A histidine on a strand, with hydrophobic helix residues to one side and a glycine-containing loop just before it, marked the binding site on this target, a FAS1-like dehydratase domain-containing protein from Chloroflexota. The binder was an antibody Fv. All structures and binding effects here were computed, and none was measured.

Target sequence: MDYSALKTGEIISSESIHLDRETVANFRNAVDDQSLLSICAEGETLVPPMAAAALSFRGAIKALEIPGGTLHLSQEITFYKSLNVGNKIKCEATITRNSIRKELRFIQIETCVTDEIKDKVLIGKSTITIPEVNQNE

Starting Fv: VH: EVQLVESGGGLVQPGGSLRLSCAASGFTFSNSNIHWVRQAPGKGLEWVASIMVMFLMPSYADSVKGRFTISADTSKNTAYLQMNSLRAEDTAVYYCARYVSPSSLYWGQGTLVTVSS VL: DIQMTQSPSSLSASVGDRVTITCRASQSIGSVLAWYQQKPGKAPKLLIYSATSLQSGVPSRFSGSRSGTDFTLTISSLQPEDFATYYCQQLLSNPWTFGQGTKVEIK

Heavy- and light-chain residues carry the prefixes H: and L:, while target residues, such as that histidine, H72, carry none. Numbering is sequential along each chain and follows no antibody scheme.

In the starting model, H:M54, H:F55 and H:L56 of CDR-H2 lay against a largely hydrophobic surface that included F27, A53, F57, I61, I77 and I128. CDR-H1 hydrogen-bonded to the backbone of T70 and L73, the light chain reached G68, P131 and V133, and framework H:R19 formed a salt bridge with D32. Each mutant was built on and compared with the best design so far, called the reference.

## Mutant 1: H:S101I

Predicted affinity for the target increased following H:S101I, with the starting Fv as reference. The CDR-H3 serine had only grazed L71. Isoleucine rested against G69, L104, I130 and P131, and its backbone hydrogen-bonded to that of G69. Covering this nonpolar patch probably outweighed the contacts lost elsewhere, between H:M54 and I77, H:L56 and A54, and H:Y99 and L71. The mutation was carried forward.

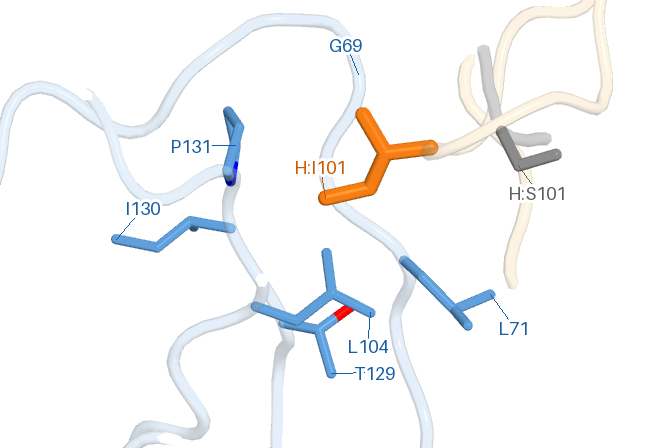
H:S101I near G69, L104, I130 and P131, with the old binder laid onto the new pose, the old side chain gray, the new one orange and target residues blue. Throughout, dashed lines are the polar contacts of just the one model drawn; a bond that most other predictions lack is treated as absent in the text.

## Mutant 2: H:F55R and H:Y99R

The modelled interaction between the target and the H:F55R, H:Y99R mutant suffered badly. H:F55 had been nestled among F57, I61, H72 and S126, and H:Y99 in CDR-H3 had lain against G69. The mutant could not be placed reliably. Burying a charge in the mostly nonpolar pocket around H:F55 was a likely cost, although the two mutations were not separated. Neither was kept.

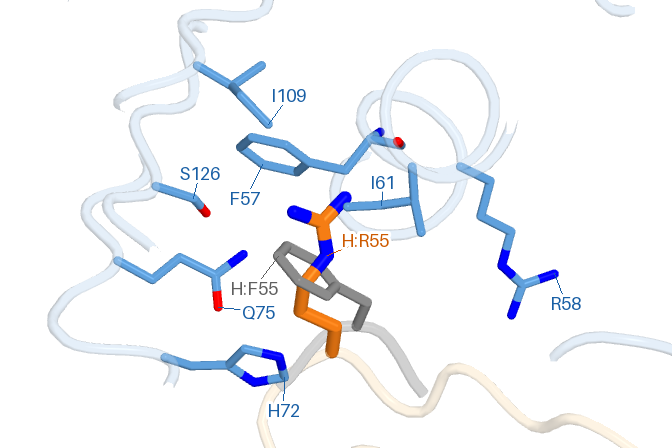
H:F55R laid onto the earlier design's pose, near F57, I61, H72 and S126.

## Mutant 3: H:S30Y and H:F55K

According to the prediction, the H:S30Y, H:F55K mutant bound far worse than the reference. H:S30 in CDR-H1 had made no consistent contact with the target, whereas lysine again put a charge in place of a well-surrounded ring. No dependable pose emerged. The lysine was the more natural suspect, but the tyrosine could not be cleared, and both were dropped.

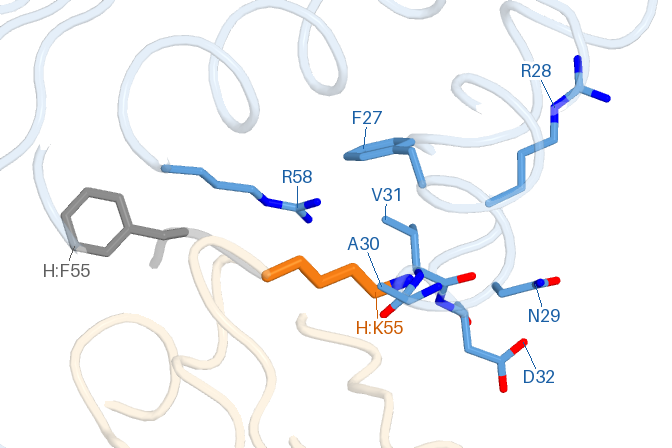
H:F55K laid onto the earlier design's pose, with F27 through D32 and R58 drawn.

## Mutant 4: H:F55L

After H:F55L, the modelled interface was plausibly less stable. Leucine preserved the hydrophobic character of the position, yet the binding pose again became uncertain. This single mutation suggested that being nonpolar was not enough, and that the space between F57, I61 and H72 called for the size or flat face of an aromatic ring. Phenylalanine stayed.

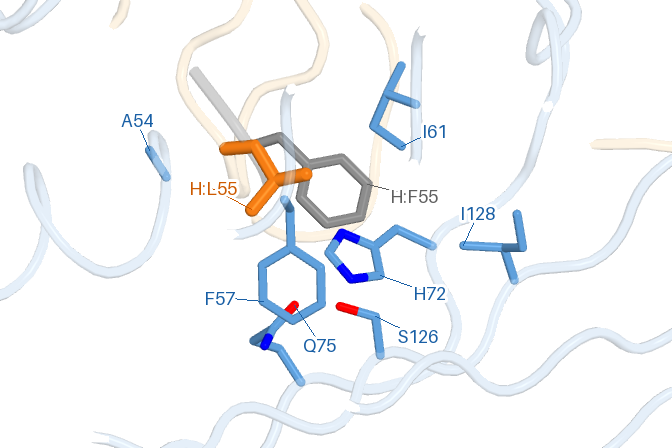
H:F55L among F57, I61, H72, S126 and I128.

## Mutant 5: H:N31F

No effect on affinity was expected from H:N31F. In the reference, this CDR-H1 asparagine leaned on H72. Phenylalanine extended along the strand to S74 and Q75 as well, and framework H:D73 gained a backbone hydrogen bond with V31. The wider contact brought no evident benefit, perhaps because the added neighbours were polar and offered a ring little. The reference was unchanged.

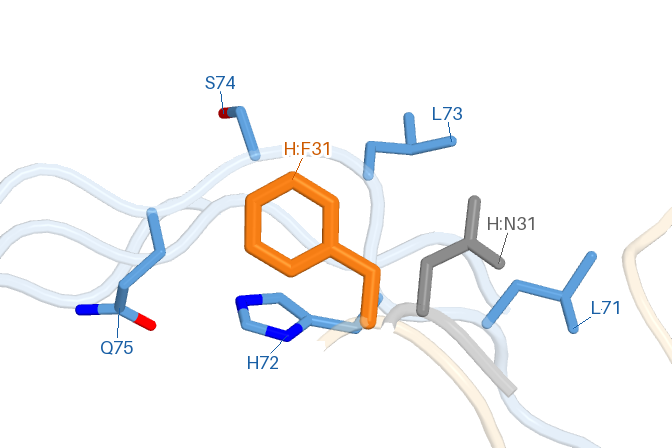
H:N31F beside the strand from L71 to Q75.

## Mutant 6: H:M57Y

With H:M57Y on the binder, computed affinity increased relative to the reference. The CDR-H2 methionine had touched R58, I61 and K62. Tyrosine retained only R58 and I61, and a backbone hydrogen bond between H:A72 and D32 disappeared, so the contacts did not explain the gain. A rigid ring may have paid less than a flexible chain to settle against the helix. H:M57Y joined the reference.

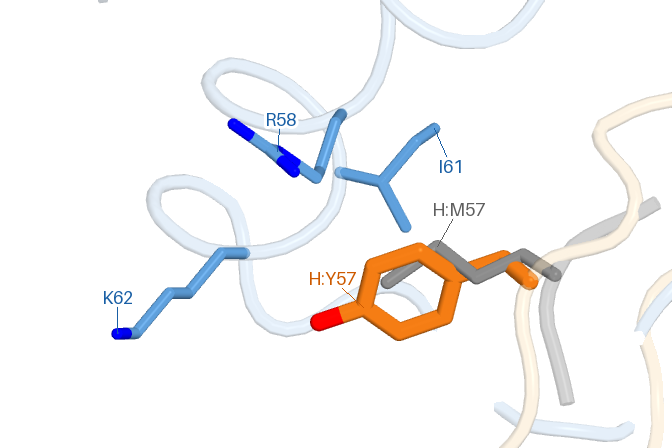
H:M57Y next to R58, I61 and K62.

## Mutant 7: H:V100M

Predicted affinity decreased following H:V100M. Valine in CDR-H3 had sat against L71, while the longer methionine met L73 and the binder shifted. H:N33 exchanged its hydrogen bonds to the G68 and T70 backbone for one to the H72 backbone and came against L71, and H:N31 reached S74. The rearrangement suggested that methionine did not fit the space valine had occupied, and valine was retained.

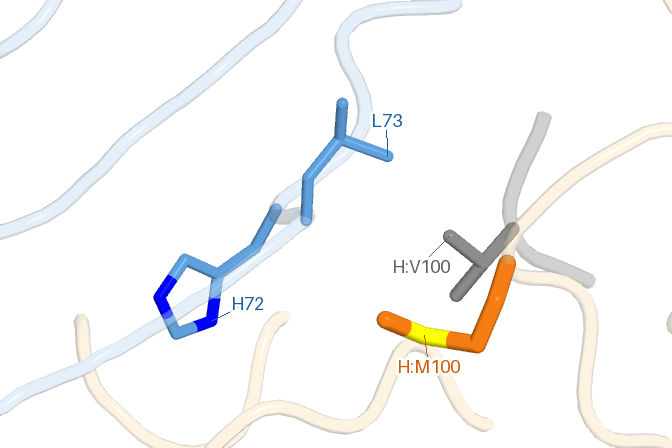
H:V100M near H72 and L73, with the old binder laid onto the new pose.

## Mutant 8: H:M52I and L:N94F

The predicted interaction benefited greatly from H:M52I together with L:N94F. In CDR-H2, methionine had contacted I66 and T70, whereas isoleucine lay against H72. In CDR-L3, asparagine had only brushed G68, and phenylalanine now rested on it. Glycine leaves its backbone exposed, which can suit a flat ring.

The pose also moved. H:N31 gained hydrogen bonds to H72 and the L73 backbone, H:N33 left G68 for L71, and H:D73 lost touch with D32. This comparison alone could not divide the credit, and both mutations were carried forward.

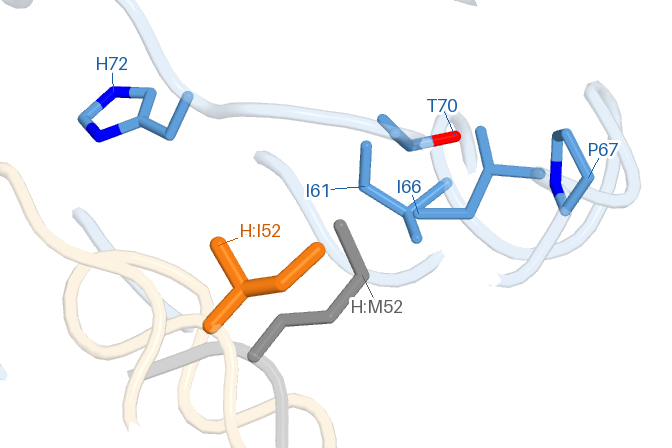
H:M52I with I61, I66, P67, T70 and H72.

## Mutant 9: H:I52M

The reversion H:I52M was predicted to bind worse than the reference. Methionine still touched H72, but the hydrogen bond from H:N31 to that histidine was lost. Because L:F94 remained in place, this mutant isolated a contribution from isoleucine, whose stiffer, branched side chain may have helped hold H72 and CDR-H1 in register. H:I52 was kept.

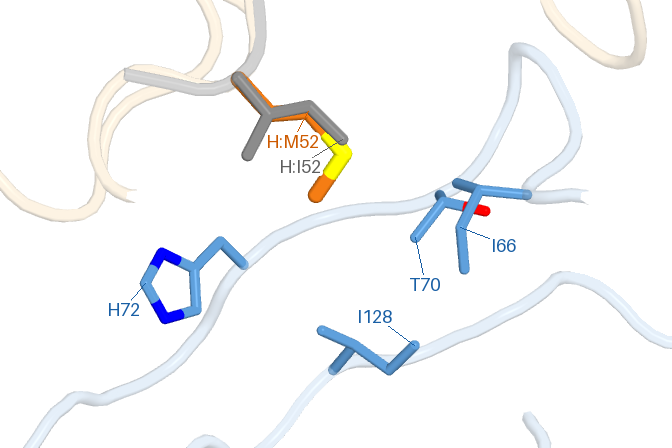
H:I52M near I66, T70, H72 and I128.

## Mutant 10: L:F94I

L:F94I left the computed interface plausibly much less stable. Isoleucine hardly reached G68, where the ring had lain. H:N31 lost its hydrogen bonds to H72 and L73, and H:N33 moved from L71 back to G68. Contacts from H:V100 to L71 and H:I101 to G69 returned without making up the difference. The ring therefore seemed to support the wider binding pose in a way that a branched aliphatic group could not, and it stayed.

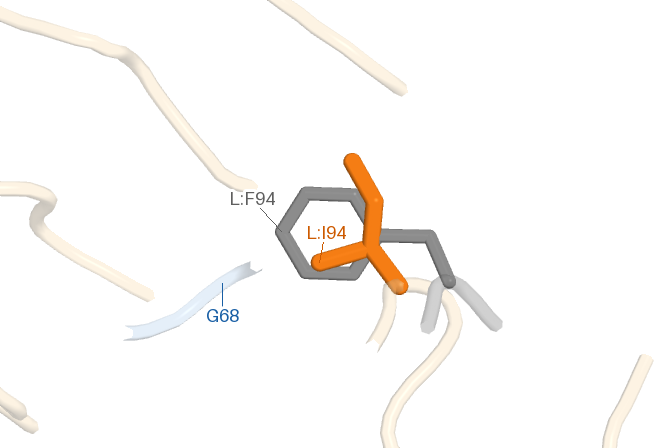
L:F94I at G68, with the old binder laid onto the new pose.

## Mutant 11: H:F55W and L:V32S

No net effect on affinity was expected from H:F55W with L:V32S. Tryptophan kept the neighbours of phenylalanine, added I66 and I109, and hydrogen-bonded to S126. In CDR-L1, serine nearly gave up the contact that valine had made with P131. H:N31 traded its hydrogen bonds to H72 and L73 for one to the Q75 backbone. A gain at one position may have cancelled a loss at the other, or both may have been neutral. Neither was adopted.

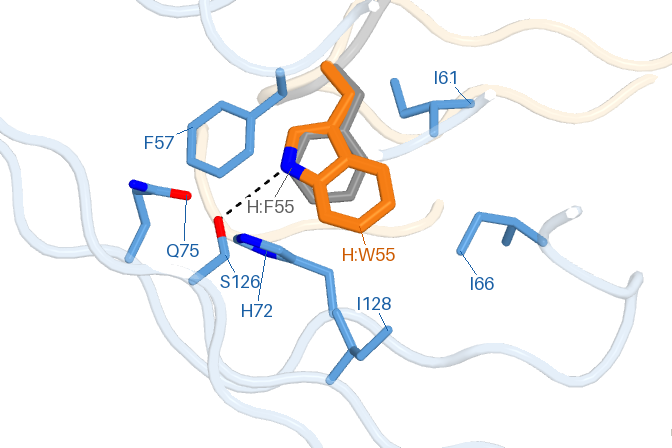
H:F55W among F57, I61, I66, H72, S126 and I128.

## Mutant 12: L:L91R

With L:L91R on the binder, predicted affinity fell sharply relative to the reference. The CDR-L3 leucine had only skimmed G68 and G69, and arginine found no lasting partner on the target. Despite some new heavy-chain packing, hydrogen bonds to the target backbone were lost from H:N31 to L73, H:N33 to T70 and H:Y99 to G69. A long, charged side chain probably disturbed the surrounding loops and did its harm indirectly. It was discarded.

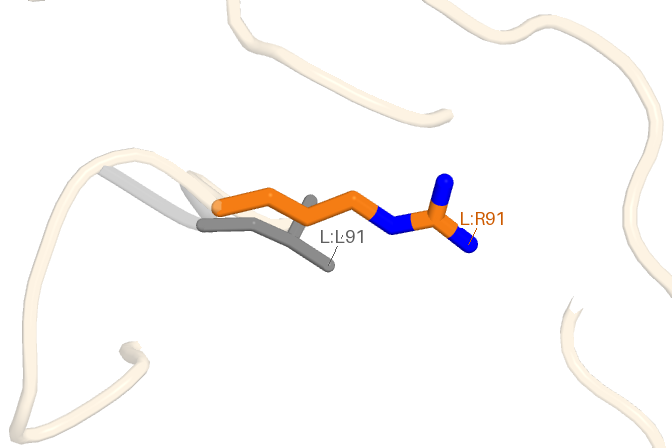
L:L91R, with the old binder laid onto the new pose and no target residue close enough to draw.

## Mutant 13: H:I52V

Computed affinity decreased steeply following H:I52V. Valine is just one carbon shorter than the isoleucine that had lain against H72, yet the complex could no longer be modelled with confidence. Taken with the methionine result, this implied that the position needed both the branching and the reach of isoleucine, which remained in the reference.

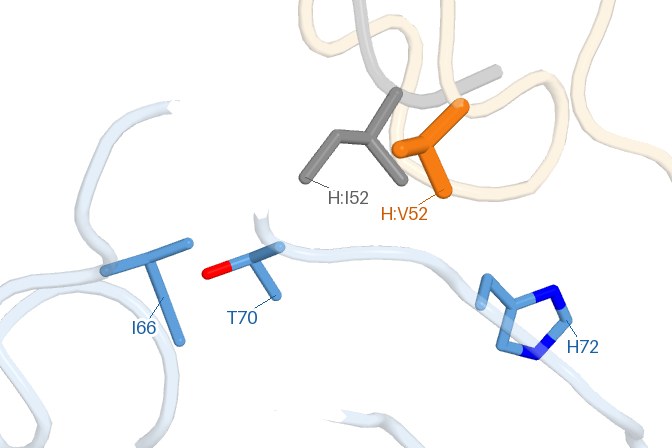
H:I52V near I66, T70 and H72.

## Mutant 14: H:S32D

The modelled interaction with the H:S32D mutant suffered heavily. Serine and aspartate alike made only glancing contact with H72, but their CDR-H1 neighbours rearranged. H:N31 lost its hold on the L73 backbone and bonded to H72 through its own backbone instead of its side chain, while H:N33 lost its hydrogen bond to T70. A carboxylate between these asparagines may have distorted the loop. Serine was retained.

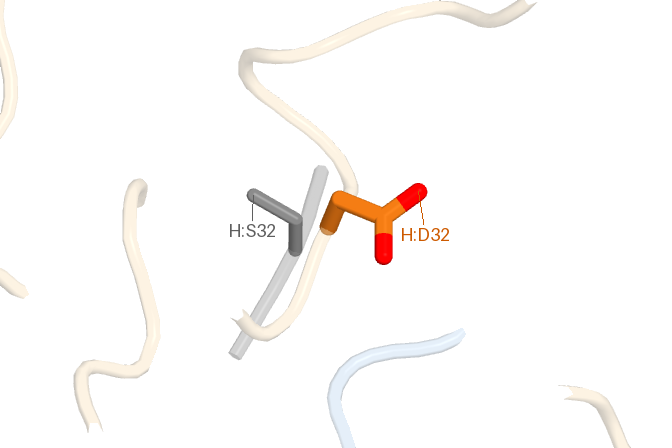
H:S32D, with no target residue near enough to be shown.

## Mutant 15: H:M54I and H:Y99H

According to the prediction, the H:M54I, H:Y99H mutant bound worse than the reference. Methionine had stretched to M50, A53 and I77 as well as H72 and Q75, and isoleucine reached only H72 and Q75. Histidine stayed against G69 and L71 but lacked the tyrosine's hydrogen bond to the G69 backbone. H:N31 also lost its bonds to H72 and L73. Either shortened side chain could have been responsible, and neither was kept.

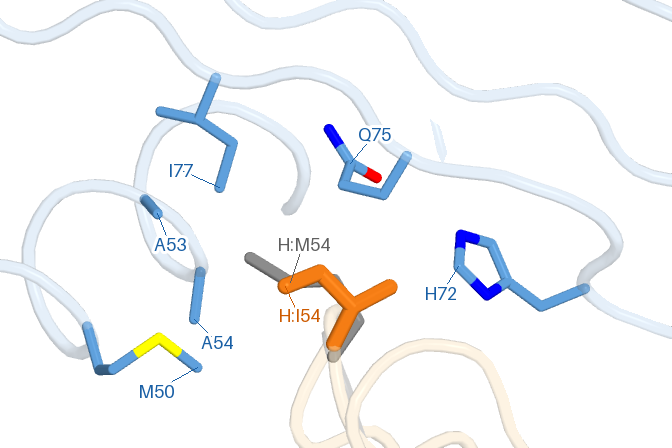
H:M54I with M50, A53, H72, Q75 and I77.

## Mutant 16: L:V32F

After L:V32F, the predicted interface was plausibly more stable. Valine had contacted P131 alone, whereas phenylalanine spread across E103, L104, P131 and V133. Elsewhere, H:Y57 gained a hydrogen bond to the I66 backbone, H:I52 reached T70 and H:N31 reached S74, while H:F55 parted from H72 and H:Y99 from G69. Fuller coverage of the mostly nonpolar patch around P131 was the likely source of the gain. The mutation was kept.

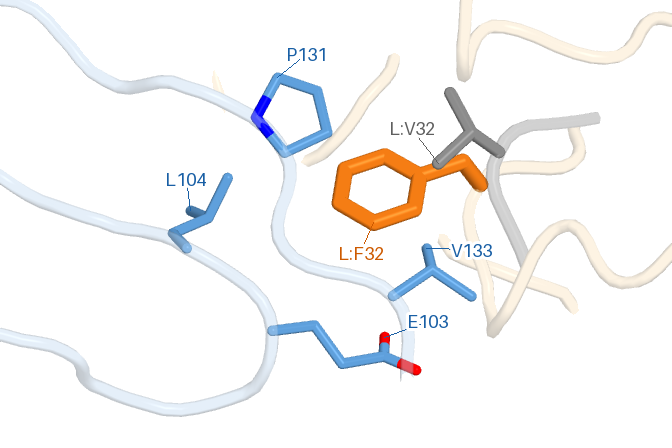
L:V32F against E103, L104, P131 and V133.

## The resulting design

The best design was mutant 16, which carried H:M52I, H:M57Y, H:S101I, L:V32F and L:N94F. It was predicted to bind far better than the starting Fv, with a confidently modelled interface.

Final Fv: VH: EVQLVESGGGLVQPGGSLRLSCAASGFTFSNSNIHWVRQAPGKGLEWVASIIVMFLYPSYADSVKGRFTISADTSKNTAYLQMNSLRAEDTAVYYCARYVIPSSLYWGQGTLVTVSS VL: DIQMTQSPSSLSASVGDRVTITCRASQSIGSFLAWYQQKPGKAPKLLIYSATSLQSGVPSRFSGSRSGTDFTLTISSLQPEDFATYYCQQLLSFPWTFGQGTKVEIK

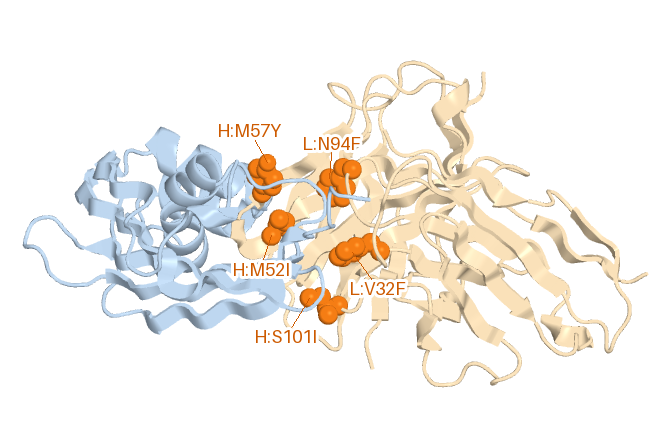
The whole final complex, with the target pale blue, the binder pale orange and the side chains that differ from the start as orange spheres.

## What the predictions favored

The predictions favored a hydrophobic CDR-H2 with closely fitted shapes. That meant an aromatic ring at H:55 against F57 and I61, isoleucine at H:52 beside H72, and tyrosine at H:57. Tryptophan appeared tolerable at H:55, and the reach of methionine appeared useful at H:54, though both inferences came from paired mutations.

Around that core, they favored phenylalanine at L:94 over G68, phenylalanine at L:32 over the P131 patch, isoleucine at H:101, and valine rather than methionine at H:100. The asparagines H:N31 and H:N33 supplied hydrogen bonds along T70 to L73. Losing some of these accompanied several setbacks, although H:N31 could be replaced or rearranged without a net penalty in other mutants.

The predictions disfavored aliphatic replacements for the rings at H:55 and L:94, and a shorter or unbranched side chain at H:52. Every mutant that introduced a charge fared far worse, including those at H:32 and L:91, where the original residues had scarcely met the target.